# Fitting a Two-Helix Minibinder to a RinA Family Activator

An aspartate sits wedged between a proline and a leucine, a negative charge on a surface otherwise rich in leucine, isoleucine and methionine. That surface belongs to our target, a RinA family phage transcriptional activator from Clostridia.

Target sequence: MQQLLYSGGESFIEIKTIERQLIKELKRNGLWNYGKEAITHTLHDIERFKKFITLIQDNAISSEEKYSAAIYVKTFNNSLKLLSNMIDERDFSIFYNYYVLDKNRNIISDALNIDVTTISRTKYKALRVLSIILYPDLNMLDMII

The binder has 63 residues and lays two helices across this site.

Starting binder: LRRKLERQADEAIRRFKRFKEIILSLFEDDPDSPDGKFARELWDEAGERLPKRLPERIEEKLQ

Here is the predicted structure of the unmutated complex.
Amino acid sequence: MQQLLYSGGESFIEIKTIERQLIKELKRNGLWNYGKEAITHTLHDIERFKKFITLIQDNAISSEEKYSAAIYVKTFNNSLKLLSNMIDERDFSIFYNYYVLDKNRNIISDALNIDVTTISRTKYKALRVLSIILYPDLNMLDMII
Amino acid sequence: LRRKLERQADEAIRRFKRFKEIILSLFEDDPDSPDGKFARELWDEAGERLPKRLPERIEEKLQ
């Protein structure tokens, strides 16, 4: 069941405002062009998330290995839930289809009727926000130049 | 150079707190919800690490 945004249109405005505030603060302070370490770690976490989903479903691995993978998947899903609360549903869907489901930009563009340039920008903005959620300290360390 | 890097570190701490305020504002109405607790724990842990890591990064830049 899809989570409904709460009443009055103000919840939607608040979600958009939070993403905009985070990106504005990154750009205002020059951090938008930094954060490569946090981005790299975030991309590795996404790849691990995808691998561990497969492991949970693999009857050939031990119960202990499945338990460890399930903990990781649950924890990473909590982070994705935070992201989904900070960006609108369309942008989250673009992010998820691209980075988690490995769909190329043309497939996403055709499915959503959105140009490829917008897909590229939107997926990266979402990834950047996720890197702040997961590695806020790494993002701040890039201010030391 | 050290004074410049130390000013950047002070600003980094201020920016971390600002980002934390922005993210946690999502849970103002129910900060003890599972999502609110997860976000707070995640960022409290990062907030404990950052003041320790900033001096280390400064020393790396001074080498």
């Amino acid at each position: 069941m899809q989570q409904l945004l709460y009443s009055g249109g103000e919840s939607f405005i608040e979600i958009k405002t939070i993403e905009r505030q985070l990106i504005k603060e990154l750009k205002r302070n020059g951090l938008w062009n930094y954060g490569k370490e946090a981005i790299t770690h975030t991309l590795h976490d996404i790849e691990r998330f995808k691998k561990f989903i497969t492991l949970i479903q693999d009857n050939a691995i031990s119960s202990e290995e499945k338990y460890s993978a399930a903990i990781y998947v649950k924890t990473f899903n909590n982070s994705l839930k935070l992201l989904s609360n900070m960006i609108d549903e369309r942008d989250f869907s673009i992010f998820y289809n691209y980075y988690v489901l490995d769909k190329n930009r043309n497939i996403i563009s055709d499915a959503l009727n959105i140009d490829v340039t917008t897909i590229s920008r939107t997926k990266y903005k979402a990834l950047r926000v996720l890197s702040i959620i997961l590695y806020p300290d790494l993002n701040m360390l890039d201010m030391i130049i | 150079l050290r004074r410049k890097l130390e000013r950047q570190a002070d600003e980094a701490i201020r920016r971390f707190k600002r980002f934390k305020e922005i993210i946690l504002s999502l849970f103002e109405d129910d900060p003890d919800s599972p999502d609110g607790k997860f976000a707070r724990e995640l960022w409290d842990e990062a907030g404990e690490r950052l003041p320790k890591r900033l001096p280390e990064r400064i020393e790396e830049k001074l080498q």

Every structure and binding effect here is computed, and none has been measured. Each round makes one or two changes to the incumbent, the best binder so far.

## Round 1

Problem: Up, down or flat: where does binding go after changing isoleucine 23 to tyrosine and arginine 53 to isoleucine?

Solution: Sharply down, by prediction. On helix 1, Tyr23 keeps the contacts with target Leu22 and Met86 and adds Ile133, but nearby binder Leu26 loses target Asn85 and Met86. On helix 2, Ile53 touches target Asp137 without arginine's salt bridge. Crowding, the lost charge pair or both may be responsible.

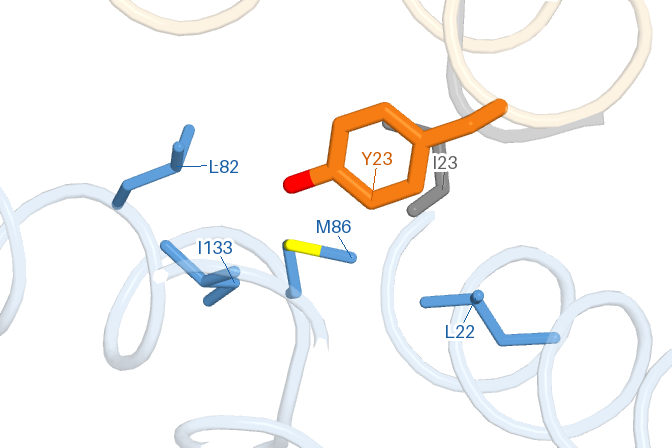
Isoleucine 23 to tyrosine near target Leu22, Met86 and Ile133, with the old binder overlaid on the new pose (old side chain gray, new orange, target blue). The close-ups each come from a single predicted structure, whose polar contacts are dashed; the text goes by what most predictions agree on, which may be fewer bonds.

## Round 2

Problem: How would you describe the impact of isoleucine 23 to proline with phenylalanine 38 to glutamine?

Solution: Negative, the prediction says. Pro23 loses target Leu22, and proline tends to strain a helix. On helix 2, Phe38 covers target Thr75, Asn78, Ser79 and Leu82, whereas Gln38 reaches only Asn78, albeit with a hydrogen bond. Both changes give up packing.

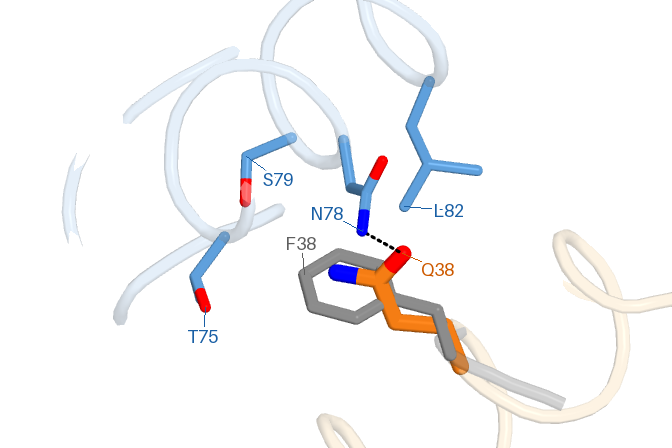
Phenylalanine 38 to glutamine beside target Thr75, Asn78, Ser79 and Leu82.

## Round 3

Problem: Is leucine 5 to phenylalanine, together with tryptophan 43 to phenylalanine, favorable or unfavorable?

Solution: Favorable for predicted binding, so both enter the incumbent. Early in helix 1, Phe5 rests against target Ile144, which leucine only grazes. On helix 2, Phe43 keeps target Pro136 but gives up Ile132 and a hydrogen bond to the Ile133 backbone. Meanwhile, binder Phe19 gains target Ile132, and binder Arg57 pairs with target Asp142. Neither change can claim the credit alone.

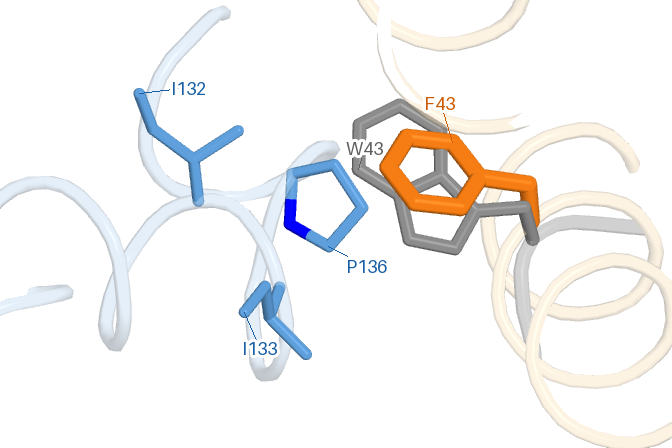
Tryptophan 43 to phenylalanine near target Ile132, Ile133 and Pro136.

## Round 4

Problem: What's the binding outcome of phenylalanine 16 to glutamine?

Solution: A large predicted reduction. Phe16, on helix 1, lies against target Pro136 and Met140. The variant cannot be placed reliably on the target, so its contacts are unknown. In this version of the binder, the ring's nonpolar packing may help hold the pose.

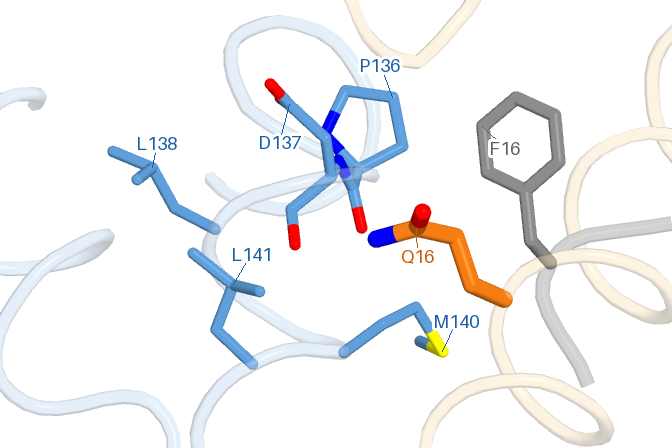
Phenylalanine 16 to glutamine, overlaid on the earlier pose, near target Pro136, Asp137 and Met140.

## Round 5

Problem: Does binding rise after alanine 12 to glutamate and leucine 42 to isoleucine?

Solution: No, it is predicted to fall steeply. Glu12 touches target Met143 as alanine does, and Ile42 firms up a faint contact with target Ile133. However, the binder shifts, and its Gln8 and Glu11 come away from target Met143. A longer, charged side chain probably fits poorly against this oily patch, though the isoleucine may contribute.

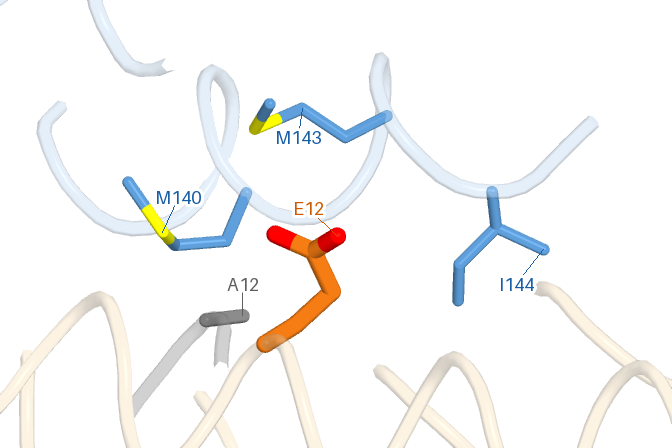
Alanine 12 to glutamate facing target Met140, Met143 and Ile144.

## Round 6

Problem: Could arginine 15 to tyrosine and arginine 49 to proline boost affinity?

Solution: No, modelled binding is far weaker, with no dependable pose. In the incumbent, Arg15 forms a salt bridge with target Glu25 and a hydrogen bond with Asn29, while Arg49 pairs with target Asp137. Both charges disappear, and proline may also distort helix 2.

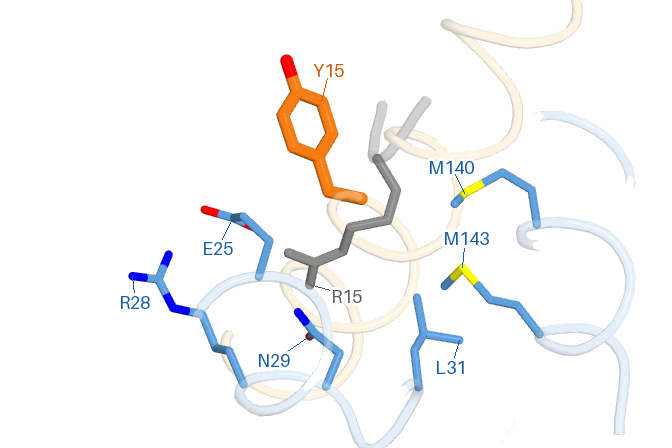
Arginine 15 to tyrosine, overlaid on the earlier pose, near target Glu25, Arg28, Asn29 and Met143.

## Round 7

Problem: Up, down or flat after glutamine 8 to leucine and isoleucine 22 to valine?

Solution: Down, as computed. Gln8 lies against target Met143 and Ile144 and hydrogen-bonds to the Ile145 backbone; leucine cannot make that bond and hardly reaches the surface. Further along helix 1, Ile22 meets target Ile18, Gln21 and Leu22, while the shorter valine merely brushes Leu22.

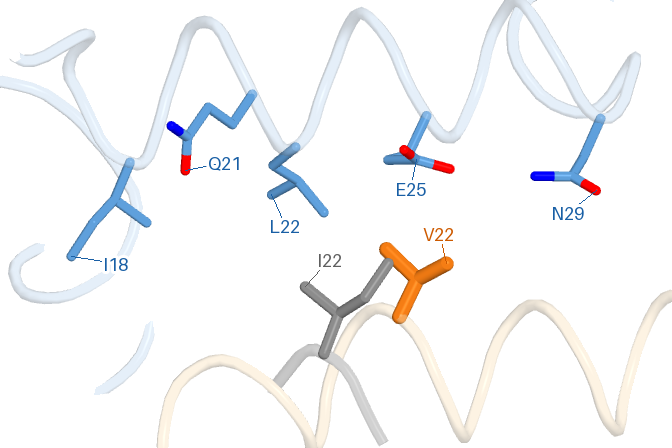
Isoleucine 22 to valine beside target Ile18, Gln21 and Leu22.

## Round 8

Problem: What impact does phenylalanine 16 to glutamine have when paired with proline 51 to leucine?

Solution: A positive one, by prediction, and the pair is carried forward. Gln16 retains the contacts with target Pro136 and Met140 and adds a hydrogen bond to the Asp137 backbone. Neither residue at binder position 51 steadily touches the target.

Glutamine alone fares badly on the same incumbent in round 4, so Leu51 makes the difference between those variants. Removing proline plausibly steadies helix 2 and lets Gln16 settle. Whether leucine alone would do as well is untested.

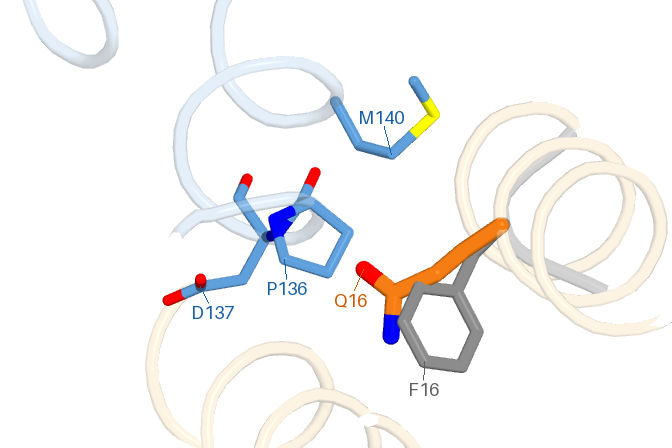
Phenylalanine 16 to glutamine with target Pro136, Asp137 and Met140.

## Round 9

Problem: Is arginine 15 to histidine plus phenylalanine 38 to threonine favorable or unfavorable?

Solution: Strongly unfavorable in the prediction, which yields no trustworthy pose. The incumbent's Arg15 engages target Asn29 and Met143, and its Phe38 covers target Asn78, Ser79 and Leu82. Threonine is probably too small to replace that ring, but the two effects cannot be separated.

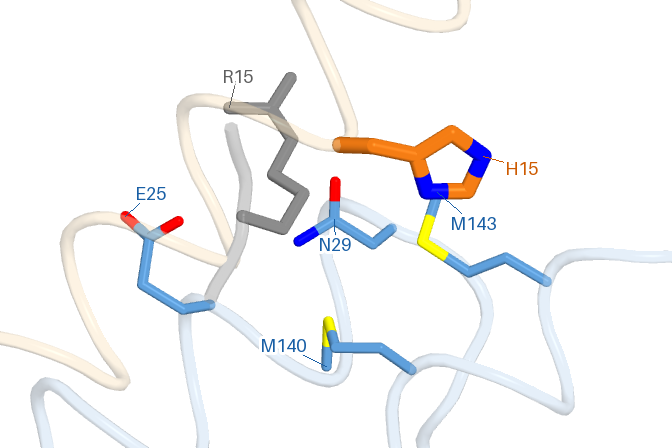
Arginine 15 to histidine, overlaid on the earlier pose, near target Glu25, Asn29 and Met143.

## Round 10

Problem: What happens to binding with leucine 50 to methionine?

Solution: A large computed reduction. Leu50, on helix 2, touches target Asp137, Met140 and Leu141. Methionine loses Leu141, and binder Gln16 loses its backbone hydrogen bond to the target. Branched leucine may support this junction better than a flexible chain does.

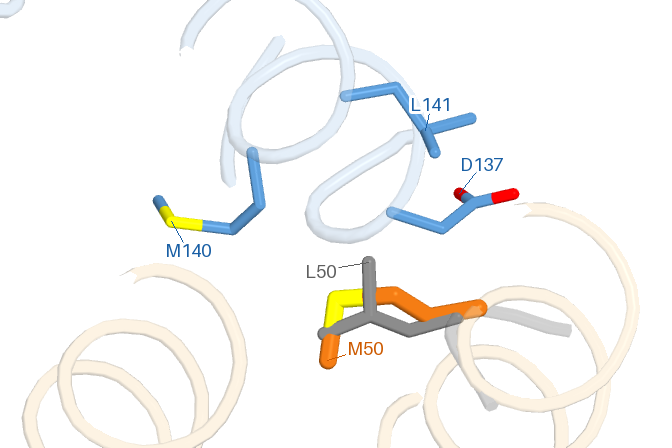
Leucine 50 to methionine against target Asp137, Met140 and Leu141.

## Round 11

Problem: Does binding rise after phenylalanine 5 to valine?

Solution: No, predicted binding drops sharply. Valine scarcely reaches target Ile144, where the ring sits. Binder Gln8 also loses target Met143, and binder Arg57 its salt bridge to target Glu37. Position 5 appears to need a larger side chain.

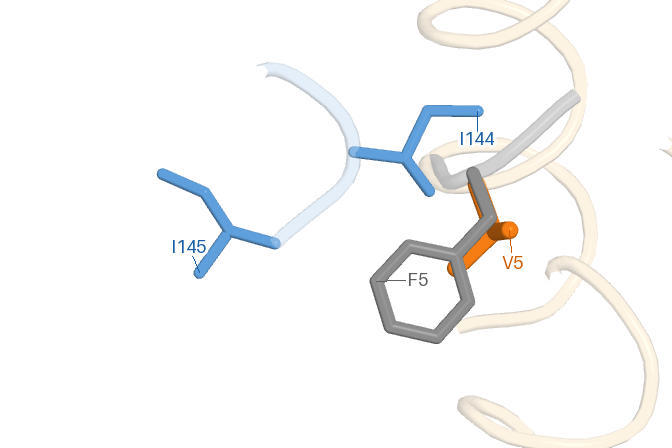
Phenylalanine 5 to valine near target Ile144 and Ile145.

## Round 12

Problem: Could glutamine 8 to tyrosine and arginine 15 to histidine strengthen binding?

Solution: No, they are expected to weaken it. Tyr8 keeps target Met143 but loses Ile144 and the Ile145 backbone bond. His15 preserves the hydrogen bond to target Asn29, adds one to Glu25 and touches Met140, which binder Gln16 releases. The losses apparently outweigh the new contacts.

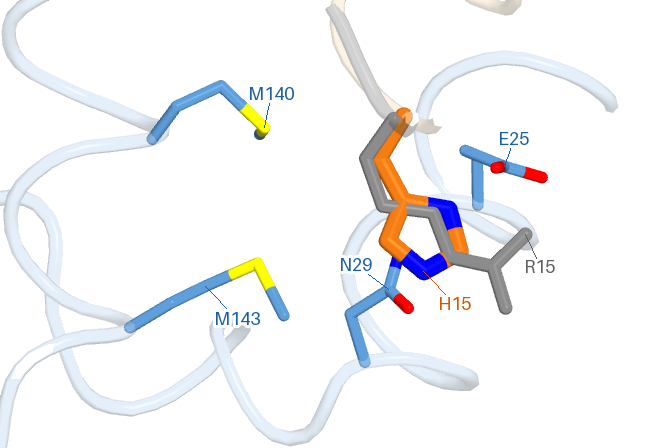
Arginine 15 to histidine among target Glu25, Asn29, Met140 and Met143.

## Round 13

Problem: Up, down or flat after phenylalanine 38 to arginine?

Solution: Far down, as modelled. Arg38 holds on to target Asn78 but not Ser79 or Leu82. Its binder neighbors loosen too: Asp35 stops packing against target Lys81, and Ala39 against target Leu82. A flexible, charged chain seems a poor substitute for a flat, nonpolar face.

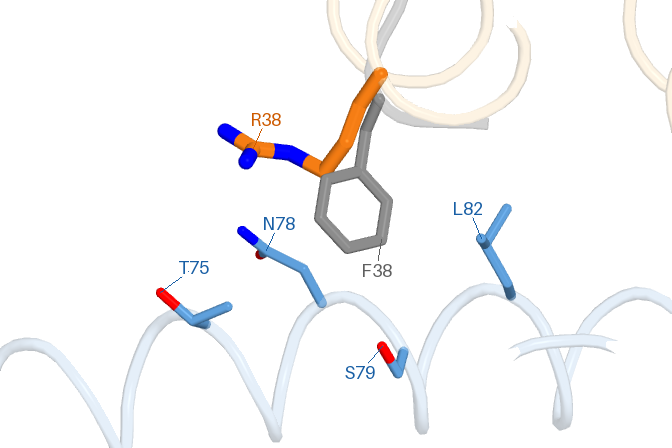
Phenylalanine 38 to arginine beside target Asn78, Ser79 and Leu82.

## Round 14

Problem: How would you describe the impact of arginine 15 to threonine?

Solution: Positive in the prediction, and Thr15 joins the incumbent. It keeps the hydrogen bond to target Asn29 and the contact with Met143 while adding Met140, although binder Glu11 slips off Met143. Threonine's hydroxyl and methyl groups probably suit this boundary between polar and oily surface.

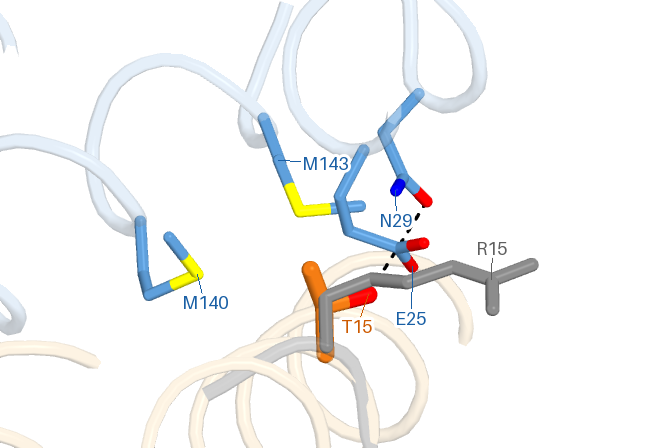
Arginine 15 to threonine among target Asn29, Met140 and Met143.

## Round 15

Problem: Is alanine 12 to phenylalanine with phenylalanine 19 to threonine favorable or unfavorable?

Solution: Very unfavorable for computed binding. Phe12 extends alanine's reach to target Asn29, Leu31 and Ile144. But Phe19 spans target Leu22, Glu25, Leu26, Ile132 and Met140, and Thr19 retains only Leu22. A ring added elsewhere on helix 1 seemingly cannot replace this central one, and may cause crowding of its own.

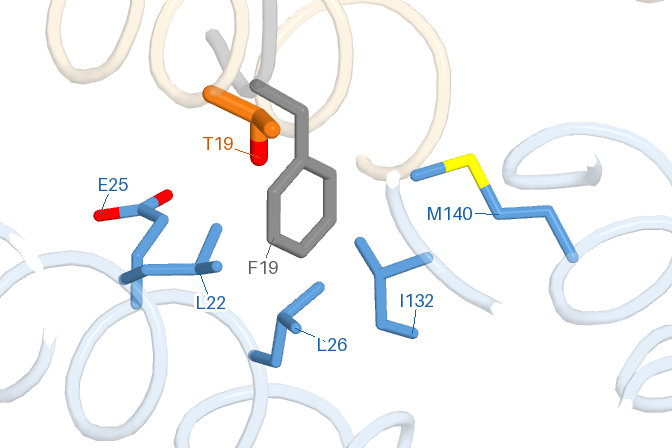
Phenylalanine 19 to threonine facing target Leu22, Leu26, Ile132 and Met140.

## Round 16

Problem: What's the outcome of glutamate 11 to arginine and threonine 15 to valine?

Solution: No meaningful predicted shift, so the incumbent stays. Val15 fits against target Asn29, Met140 and Met143 like threonine, minus the hydrogen bond. Arg11 now bonds to Asn29 and leans on Met143, which glutamate only skims. One change may offset the other, or compact shape may be what counts at position 15.

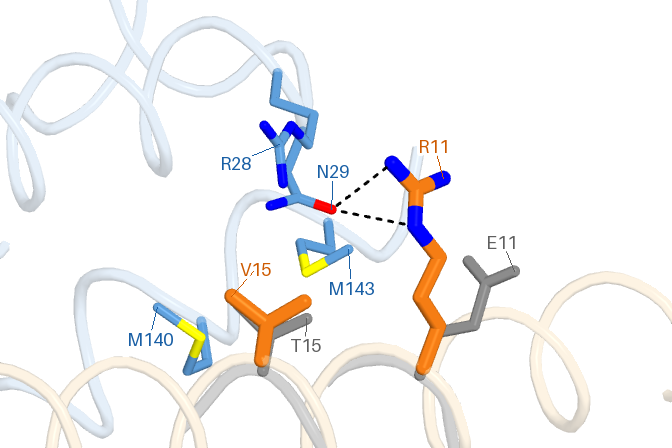
Threonine 15 to valine and glutamate 11 to arginine near target Asn29, Met140 and Met143.

## Round 17

Problem: Does binding rise after alanine 12 to glycine and alanine 39 to lysine?

Solution: No, it falls heavily in the prediction, and the pose becomes uncertain. Ala12 nestles against target Met140 and Met143, and Ala39 against target Leu82. Glycine removes a methyl group and can loosen a helix, while lysine brings bulk and charge to a nonpolar contact. Either could be costly.

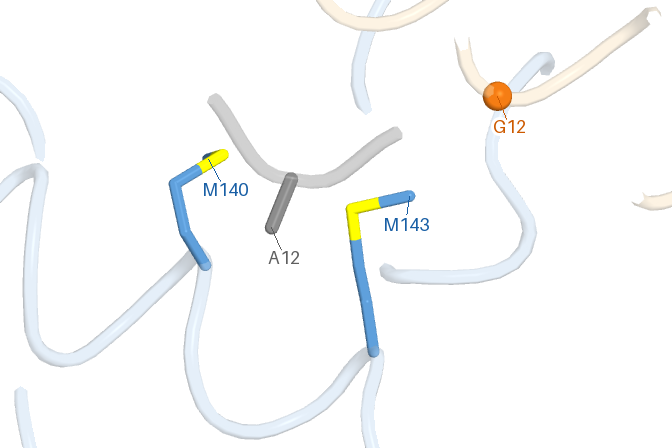
Alanine 12 to glycine, overlaid on the earlier pose, beside target Met140 and Met143.

## Round 18

Problem: Could phenylalanine 5 to tyrosine boost affinity?

Solution: No, it is expected to stay level, and Phe5 remains. Both rings rest on target Ile144, suggesting that the aromatic surface matters and the hydroxyl adds little.

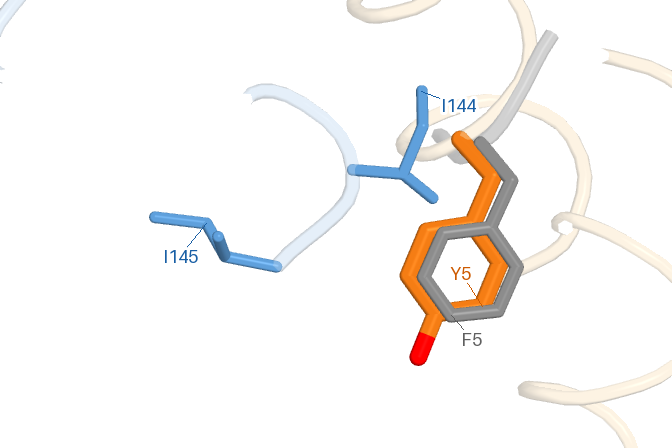
Phenylalanine 5 to tyrosine near target Ile144 and Ile145.

## Round 19

Problem: Up, down or flat after alanine 9 to leucine and arginine 53 to leucine?

Solution: Steeply down, by prediction. Leu9, like alanine, only grazes target Ile144. Leu53 touches target Asp137 but forfeits the salt bridge, and both it and binder Leu54 lose target Leu141. The echo of round 1 points toward the arginine, though neither round changes it alone.

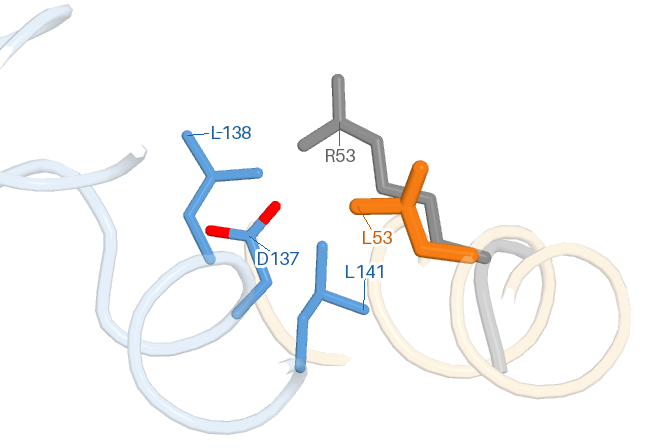
Arginine 53 to leucine beside target Asp137, Leu138 and Leu141.

## What this target wants

The best design is the incumbent from round 14, predicted to bind far better than the start. It carries leucine 5 to phenylalanine, arginine 15 to threonine, phenylalanine 16 to glutamine, tryptophan 43 to phenylalanine and proline 51 to leucine.

Final binder: LRRKFERQADEAIRTQKRFKEIILSLFEDDPDSPDGKFARELFDEAGERLLKRLPERIEEKLQ

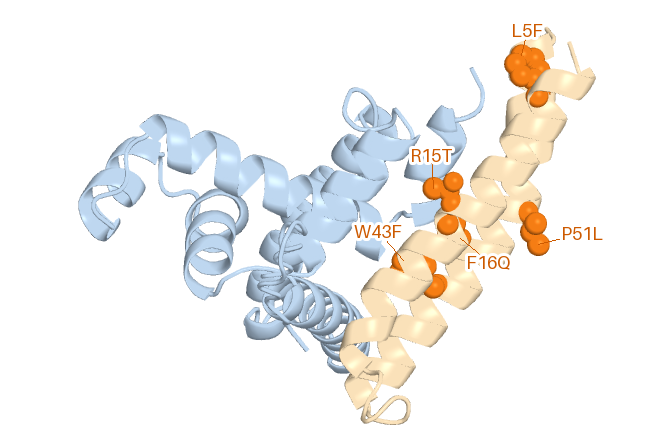
The final complex, with the target pale blue, the binder pale orange and side chains that differ from the start as orange spheres.

The predictions favor well-fitted nonpolar side chains along both helices. Single changes support an aromatic ring at binder position 5 against target Ile144, phenylalanine at 38 against target Leu82, and leucine at 50 beside target Met140. Paired changes suggest, less directly, keeping the binder's central Phe19, its Ile22 and Ile23, and the small alanines at 12 and 39.

The favored polar residues have specific partners. Binder Gln8 and Gln16 bond to the target backbone, compact Thr15 meets target Asn29, and binder Arg49 and Arg53 answer the charge of target Asp137. Gln16 is favored only in the company of Leu51, so a position without steady target contact can still matter.

The predictions argue against shrinking the rings at 5, 19 and 38, putting charge on oily patches, removing the arginines around the target's aspartate, or introducing proline or glycine into the helices.